# Side-chain preferences at a minibinder interface with IscR

## The starting complex

The starting design is a 79-residue minibinder, three helices and an acidic tail, modelled against the bacterial HTH-type transcriptional regulator IscR.

Target sequence: MISRTSAYAIQLLCYLAEKEEKEREKSKGVFEPVFVYDIADKVGVPRNFLSKIAVVLAKKGILGSQKGPKGGVFLKVSPDKITLYDICEIFGENILKSDCILGNPQCGDSVACPMHNFWKKERERFLDYLRKTTISKLISKK

Starting binder sequence: GISPALLYFLVLMYFAHAGDPSAEELNKAFQEAEKAMYAQMSPEEAAEYNRRHLRRLNRLAGLSDDDDEDADDFFNDDD

Structure prediction before any mutation:
Amino acid sequence: MISRTSAYAIQLLCYLAEKEEKEREKSKGVFEPVFVYDIADKVGVPRNFLSKIAVVLAKKGILGSQKGPKGGVFLKVSPDKITLYDICEIFGENILKSDCILGNPQCGDSVACPMHNFWKKERERFLDYLRKTTISKLISKK
Amino acid sequence: GISPALLYFLVLMYFAHAGDPSAEELNKAFQEAEKAMYAQMSPEEAAEYNRRHLRRLNRLAGLSDDDDEDADDFFNDDD
Repeated sequence: MISRTSAYAIQLLCYLAEKEEKEREKSKGVFEPVFVYDIADKVGVPRNFLSKIAVVLAKKGILGSQKGPKGGVFLKVSPDKITLYDICEIFGENILKSDCILGNPQCGDSVACPMHNFWKKERERFLDYLRKTTISKLISKK
Repeated sequence: GISPALLYFLVLMYFAHAGDPSAEELNKAFQEAEKAMYAQMSPEEAAEYNRRHLRRLNRLAGLSDDDDEDADDFFNDDD
């Protein structure tokens, strides 16, 4: 299905994207990095989980980092190009891999399974939602 | 009990049907799912669940499987 790892990643990315938007509105044009432990405290996520999630996102090129007392992490990719599907793919979520809601590898080998056809349609709709939902879209709502 | 992964999936599935949430609405729903997840666990079960998730994250991040420390050394000043 979808793990809390992806949920924490979404919260981190939304926080950074909102900060970027607020700094742009102030007409500064400079986006200051944020320490991961400060983000974890503000969004209510354990520091050790979020710091490791940030390392993964940095290795994927989504986050950059800067050392020093004014250091931390920042977005290297525009929030309008980061989808919920991308996040789930990075963290290897099972919803992207399994066609059966019950985890049966033989489900769908027969056309006689009504639950299979219902879930296949709903899964495709849900994956389409993930592909269309960007971090920018989430922070643009109130 | 209800699988933790199912709780976070149901949050996203709900919003996929109900319309686009704000980031704040989504974060609150994730926090409620997390509360419900831990409410089903003893302290020992929660500790084991957290250890399993940290090990998975360590493998994805290229860290030692038993690293329980923050990974902030990649991002923080070491003055």

Binder helix 1 lies across the target's N-terminus and the helical surface bearing Trp119, Phe126 and Tyr129. The following loop and helix 2 run from target Lys137 and Leu138 toward Ala7 and Arg4. Helix 3 covers target Phe49 and Lys52, and the tail continues over Val55 toward Tyr37.

All structures and binding outcomes described here are computational predictions, and none has been measured. Each variant is made from, and compared with, the reference, meaning the best design up to that point.

## The first loop and helix 3

With D20I in place, predicted binding rises. Binder Asp20, in the loop after helix 1, formed a salt bridge with target Lys137. Isoleucine gives that up but stays against the lysine, reaches target Thr133 and hydrogen-bonds through its backbone to Lys141. Nonpolar contact with the threonine and the lysine's carbon chain appears to be worth more here than the charge pair. This variant becomes the reference.

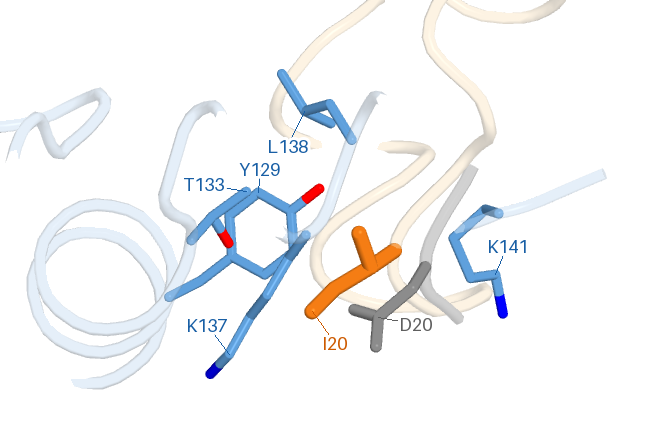
D20I beside target Tyr129, Thr133, Lys137, Leu138 and Lys141, with the old side chain gray, the new one orange and target residues blue. Here and below, any dashes link polar atoms that lie close in one sampled model; the text follows the consensus of the predictions, so the two can differ.

The L54N variant is predicted to associate about as readily as the reference. In helix 3, Leu54 rested against target Phe49 and Lys52; asparagine keeps the first contact and hydrogen-bonds to the lysine. Binder Asp67 meanwhile loses its salt bridge to that lysine, so gains and losses may cancel. Leu54 stays.

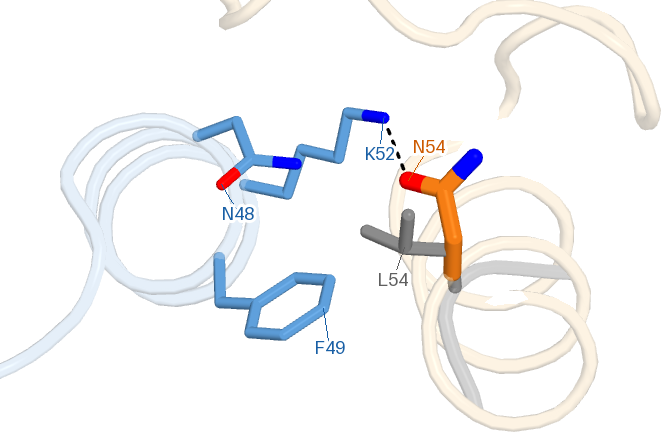
L54N with target Asn48, Phe49 and Lys52.

Where Y49F and L60M are made together, computed affinity climbs. Both helix 3 positions keep their partners, target Arg4 for binder Phe49 and target Phe91 for Met60. Binder Met37 and His53 also come into contact with Arg4. A better fit around that arginine may contribute, but neither mutation can be credited alone. Both are carried forward.

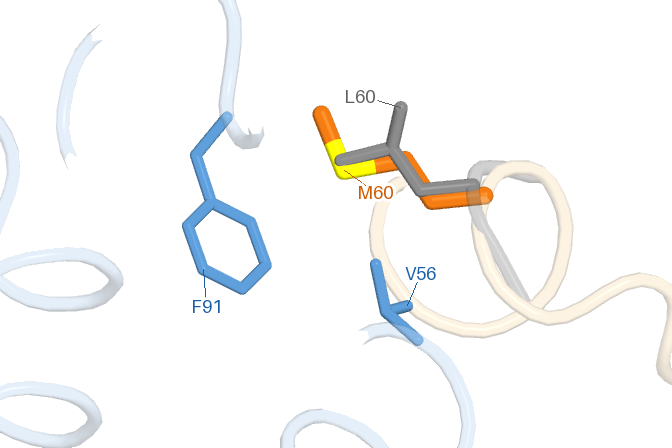
L60M with target Val56 and Phe91.

## The helical face

Applied to the reference, F30Y is predicted to be detrimental. Phe30, in helix 2, lay against target Ala7, Ile10 and Gln11, whereas tyrosine retains only Ala7. The added hydroxyl probably fits poorly on this largely nonpolar patch and displaces the ring. Phenylalanine is kept.

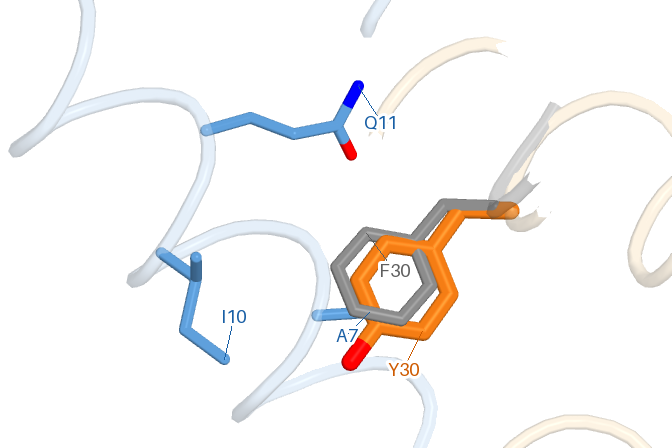
F30Y with target Ala7, Ile10 and Gln11.

The combination of A5D, A16S and H53Q outperforms the reference in the predictions. In helix 1, Asp5 settles against target Ile2 and Ser3, where alanine hardly reached the N-terminus. Ser16 keeps alanine's contact with target Tyr129, adds Phe126 and hydrogen-bonds to Arg125. In helix 3, Gln53 stays against target Phe49 but lacks histidine's hydrogen bonds to Arg4 and Thr5, while binder Glu34 gains a salt bridge to Arg4. The new helix 1 contacts are a plausible, though unisolated, source of the gain. All three mutations enter the reference.

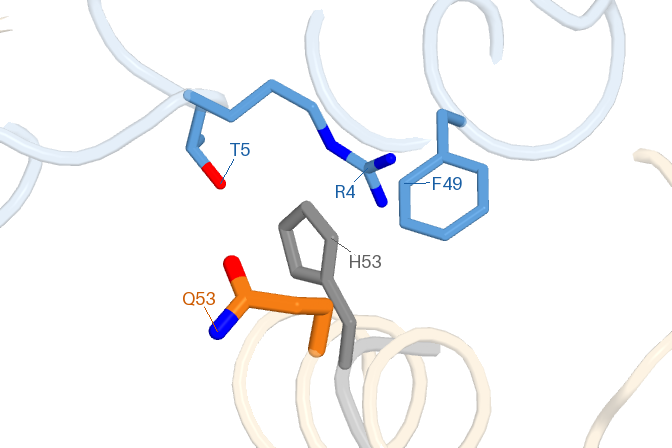
H53Q with target Arg4, Thr5 and Phe49.

With L26I, F49Y and A61R in place, modelled binding falls. Ile26, in helix 2, loses leucine's contact with target Leu138, and the restored Tyr49 still meets target Arg4. Arg61, in helix 3, brings a positive charge close to target Lys52 and lacks alanine's backbone hydrogen bond to Lys59; binder Asn58 also loses its hydrogen bond to Lys52. Charge repulsion and lost nonpolar contact could each contribute. The set is discarded.

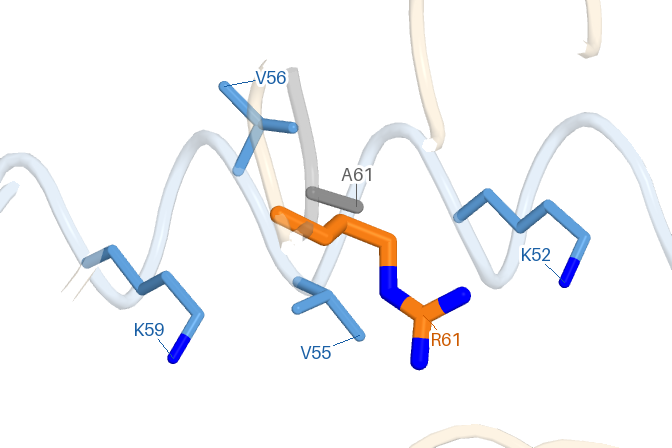
A61R with target Lys52, Val55, Val56 and Lys59.

## The acidic tail and other sites

The D78H variant is expected to associate about as readily as the reference. Neither aspartate nor histidine makes a lasting target contact this near the binder's C-terminus, which probably explains the indifference. Asp78 remains.

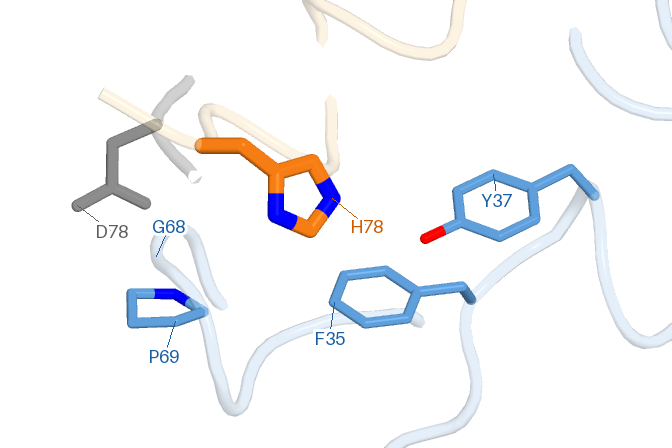
D78H with target Phe35, Tyr37, Gly68 and Pro69.

Where L63F, D72E and D79Q are made in the tail, predicted affinity is essentially preserved. Phe63 covers target Lys52 and Val55, where leucine only grazed the lysine. Glu72 reaches further than aspartate, lying along target Phe35, Val36 and Tyr37 and hydrogen-bonding to the backbone of the latter two. Gln79 stays clear of the target. The additions bring no net benefit, perhaps because the salt bridge from binder Glu34 to target Arg4 is lost. None is retained.

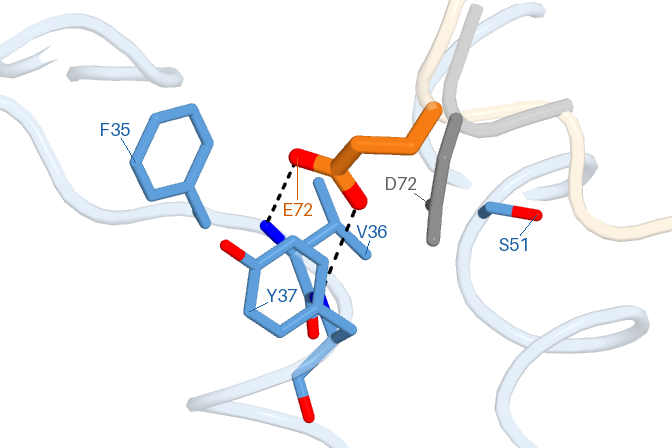
D72E with target Phe35, Val36, Tyr37 and Ser51.

Applied alone, D79Q is predicted to be neutral. The binder's last residue has no stable partner as either aspartate or glutamine, so its side-chain charge seems unimportant. The reference is unchanged.

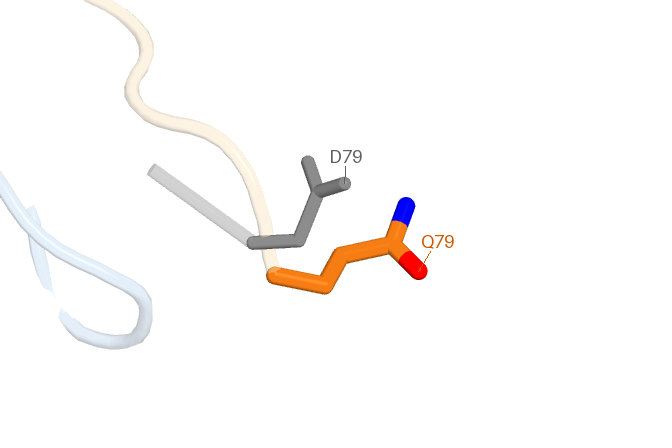
D79Q, with no target residue near enough to be drawn.

The set I20V, L57N and D70L underperforms the reference by a wide computed margin. Val20 keeps target Thr133 and Lys137 but misses Tyr129, which Ile20 reaches in the reference. Asn57 exchanges leucine's contacts with target Phe49, Lys52 and Ile53 for a hydrogen bond to Thr5. Leu70 loses aspartate's contact with target Arg47 and its hydrogen bond to the Asn48 backbone. Binder Asn58 and Asp67 also release target Lys52. A polar residue in the nonpolar seat of Leu57 is a likely cause, though every mutation here removes something. All are dropped.

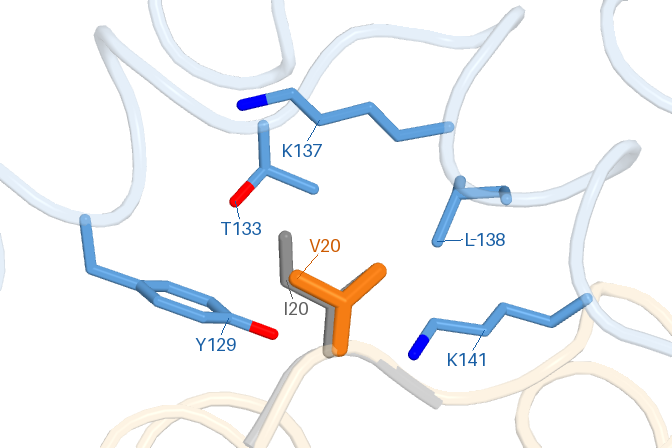
I20V with target Tyr129, Thr133, Lys137, Leu138 and Lys141.

With Q31N, D72E and F74Y in place, predicted binding stays about level. Asn31, in helix 2, hydrogen-bonds to target Gln11 and the backbone of Val43, which glutamine only brushed. Glu72 again engages target Phe35 through Tyr37, and Tyr74 replaces phenylalanine against Val55. Binder Glu34 again loses its salt bridge to target Arg4, possibly offsetting the new bonds. The reference stands.

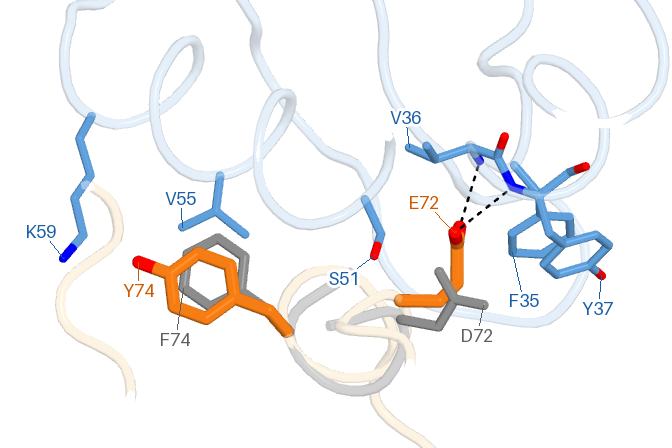
D72E and F74Y with target Phe35, Val36, Tyr37, Ser51, Val55 and Lys59.

The single F74Y variant is modelled to associate about as readily as the reference. Either ring rests on target Val55, and the hydroxyl finds no partner. Unlike position 30, this tail site apparently has room for it. Phe74 is kept.

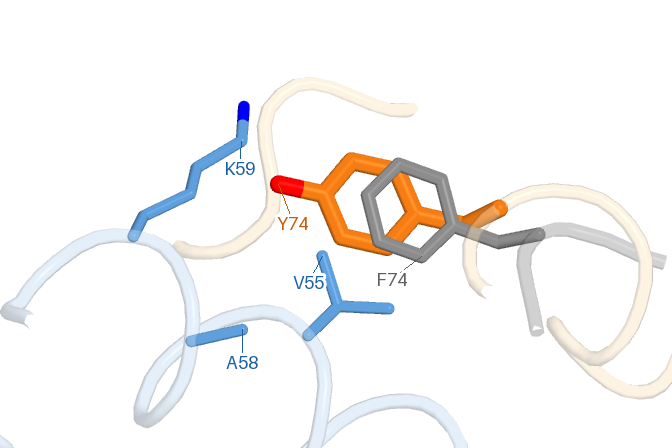
F74Y with target Val55, Ala58 and Lys59.

## Helix 1 and the tail

Where Y8L is made, computed affinity slips. Binder Tyr8 spanned target Ser3, Arg4 and Ala7, but leucine falls short of Ala7. Binder Met13 also loses contact with target Glu122. The aromatic ring's reach and flat face seem to suit the start of this target helix, and Tyr8 stays.

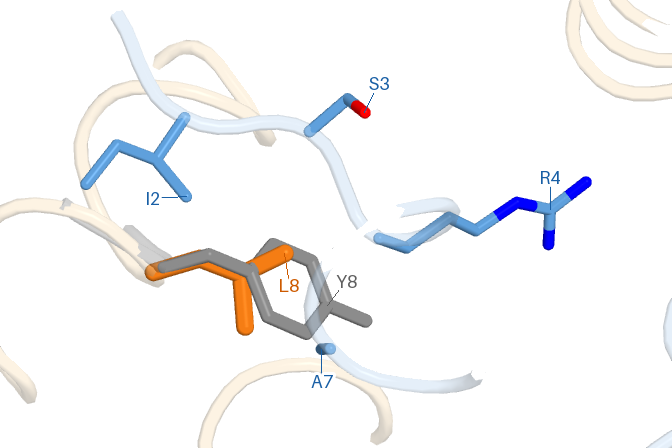
Y8L with target Ile2, Ser3, Arg4 and Ala7.

Applied together, S16L and P21W are predicted to be strongly detrimental. Leu16 touches target Phe126, Tyr129 and Thr133 but forfeits serine's hydrogen bonding to Arg125. Trp21 only skims target Leu138, against which proline sat firmly. Neighbours suffer too: binder His17 loses its hydrogen bond to target Glu122, and Ile20 leaves Thr133. The larger side chains may push this end of helix 1 and its loop out of position, though their shares cannot be separated. Neither is adopted.

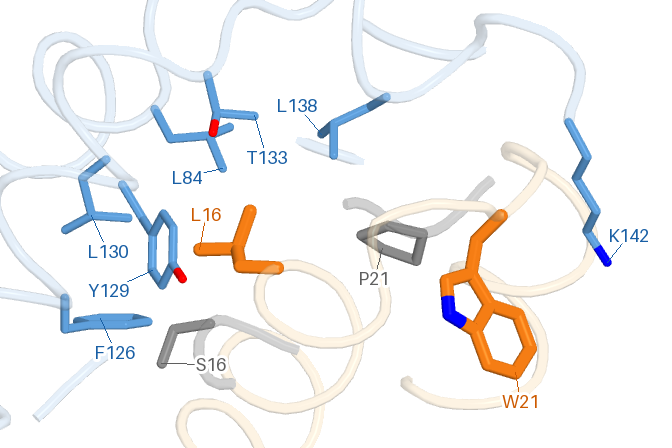
S16L and P21W with target Phe126, Tyr129, Leu130, Thr133 and Leu138.

D78G roughly matches the reference in the predictions. Glycine, like aspartate and histidine, forms no persistent contact, supporting the view that this tail position lies outside the interface. The mutation is not kept.

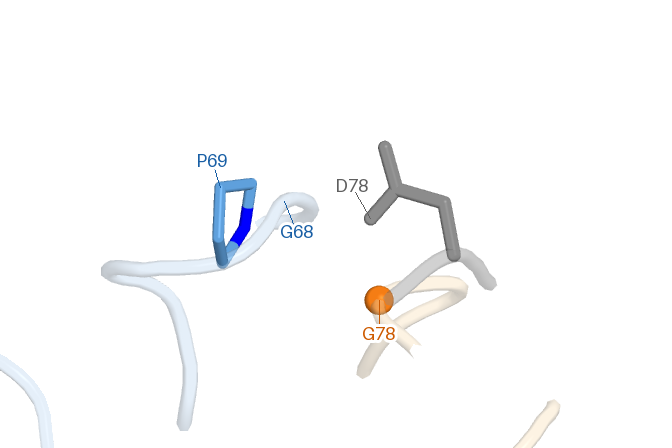
D78G with target Gly68 and Pro69.

With Y8R, L12F and S16N in place, modelled binding falls sharply. Arg8 makes only glancing contact with the target's N-terminus, losing tyrosine's hold on Arg4 and Ala7. Phe12 keeps target Phe126 but trades Ile2 for Tyr129, and Asn16 lacks serine's hydrogen bonding to Arg125. Binder Asp5 and Phe9 also leave target Ile2, suggesting that helix 1 as a whole is unseated. The result agrees with the earlier variants at positions 8 and 16 without identifying a single cause. The set is discarded.

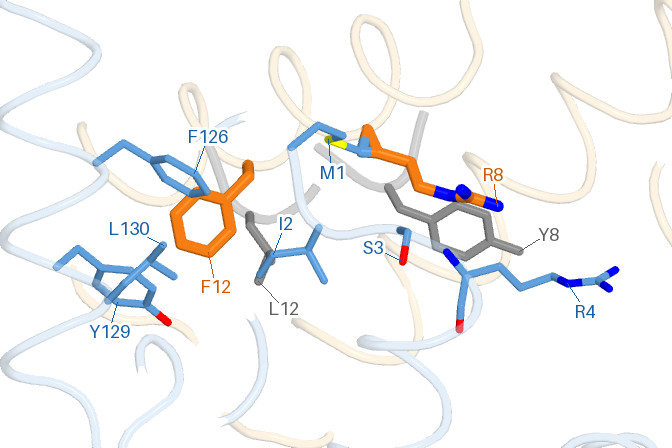
Y8R and L12F with target Met1, Ile2, Ser3, Arg4, Phe126, Tyr129 and Leu130.

The A71L variant is expected to associate about as readily as the reference. In the tail, leucine keeps alanine's contact with target Ser51 and adds Lys52, but loses the backbone hydrogen bond to Ser51. Binder Asp67 and Glu69 also give up their polar links to Lys52, so the extra bulk seems merely to exchange one interaction for another. Ala71 remains.

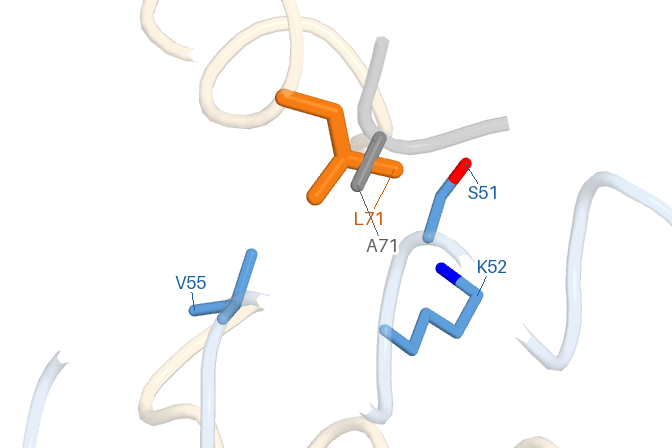
A71L with target Ser51, Lys52 and Val55.

Where F9H, D72E and D79Q are made, predicted affinity is largely preserved. His9 retains phenylalanine's contacts with target Met1, Ile2 and Phe126, swaps Trp119 for Ile95, and hydrogen-bonds to the Ile2 backbone. Glu72 engages target Tyr37, Gln79 remains free, and binder Glu34 loses its salt bridge to target Arg4. The new hydrogen bond may compensate for a more polar ring at position 9. These mutations are not carried forward.

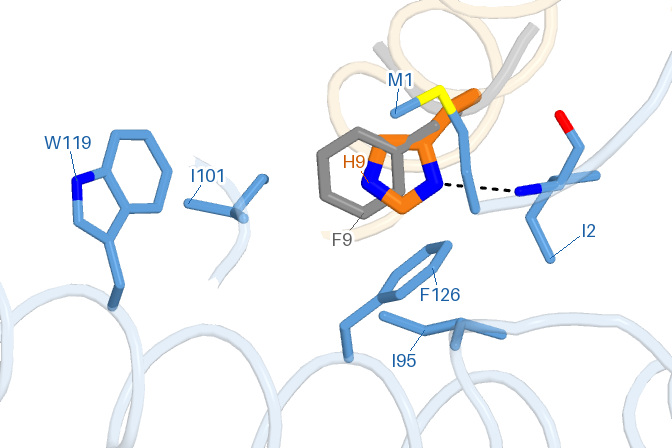
F9H with target Met1, Ile2, Ile95, Ile101, Trp119 and Phe126.

## What IscR asks of a binder

The best design carries A5D, A16S, D20I, Y49F, H53Q and L60M. It is predicted to bind far better than the starting design, with a confidently modelled interface.

Final binder sequence: GISPDLLYFLVLMYFSHAGIPSAEELNKAFQEAEKAMYAQMSPEEAAEFNRRQLRRLNRMAGLSDDDDEDADDFFNDDD

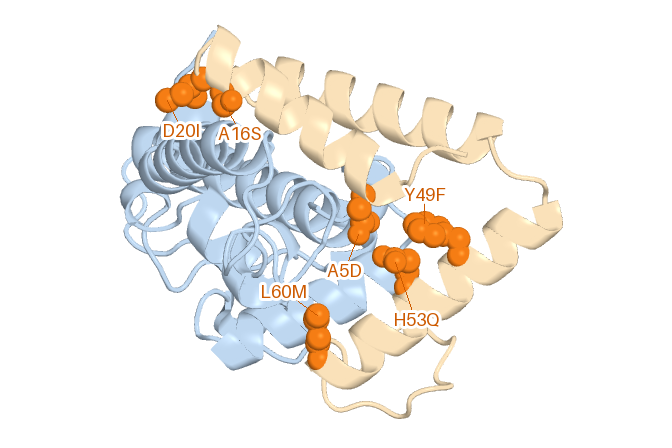
The whole final complex, with the target pale blue, the binder pale orange and the side chains that differ from the start as orange spheres.

Along binder helix 1, the predictions favor an aromatic residue at position 8, where tyrosine covers target Ser3, Arg4 and Ala7. Phe9, Leu12 and Met13 supply nonpolar contact around target Phe126, although histidine appears tolerable at 9. Position 16 seems to suit a small side chain, with serine able to hydrogen-bond to target Arg125. In the next loop, isoleucine is preferred to aspartate at 20, even at the cost of a salt bridge. Helix 2 favors phenylalanine over tyrosine at 30, against target Ala7 and Ile10.

Evidence for the remaining preferences comes from combined mutations and is less certain. It supports binder Pro21 and Leu26 against target Leu138, Leu57 against target Phe49 and Ile53, and Asp70 beside target Arg47. Binder Asp5, Phe49, Gln53 and Met60 all belong to favorable combinations. Target Arg4 and Lys52 are surrounded by acidic and hydrogen-bonding partners, including binder Glu34, Asn58 and Asp67, although individual links can be traded without a predicted penalty.

The predictions argue against losing the ring at binder position 8, adding bulk at 16 and 21, making 57 polar, or placing a positive charge at 61 beside target Lys52. Positions 54, 71, 74, 78 and 79 accept the substitutions tried, and extra contacts along the tail bring no computed gain.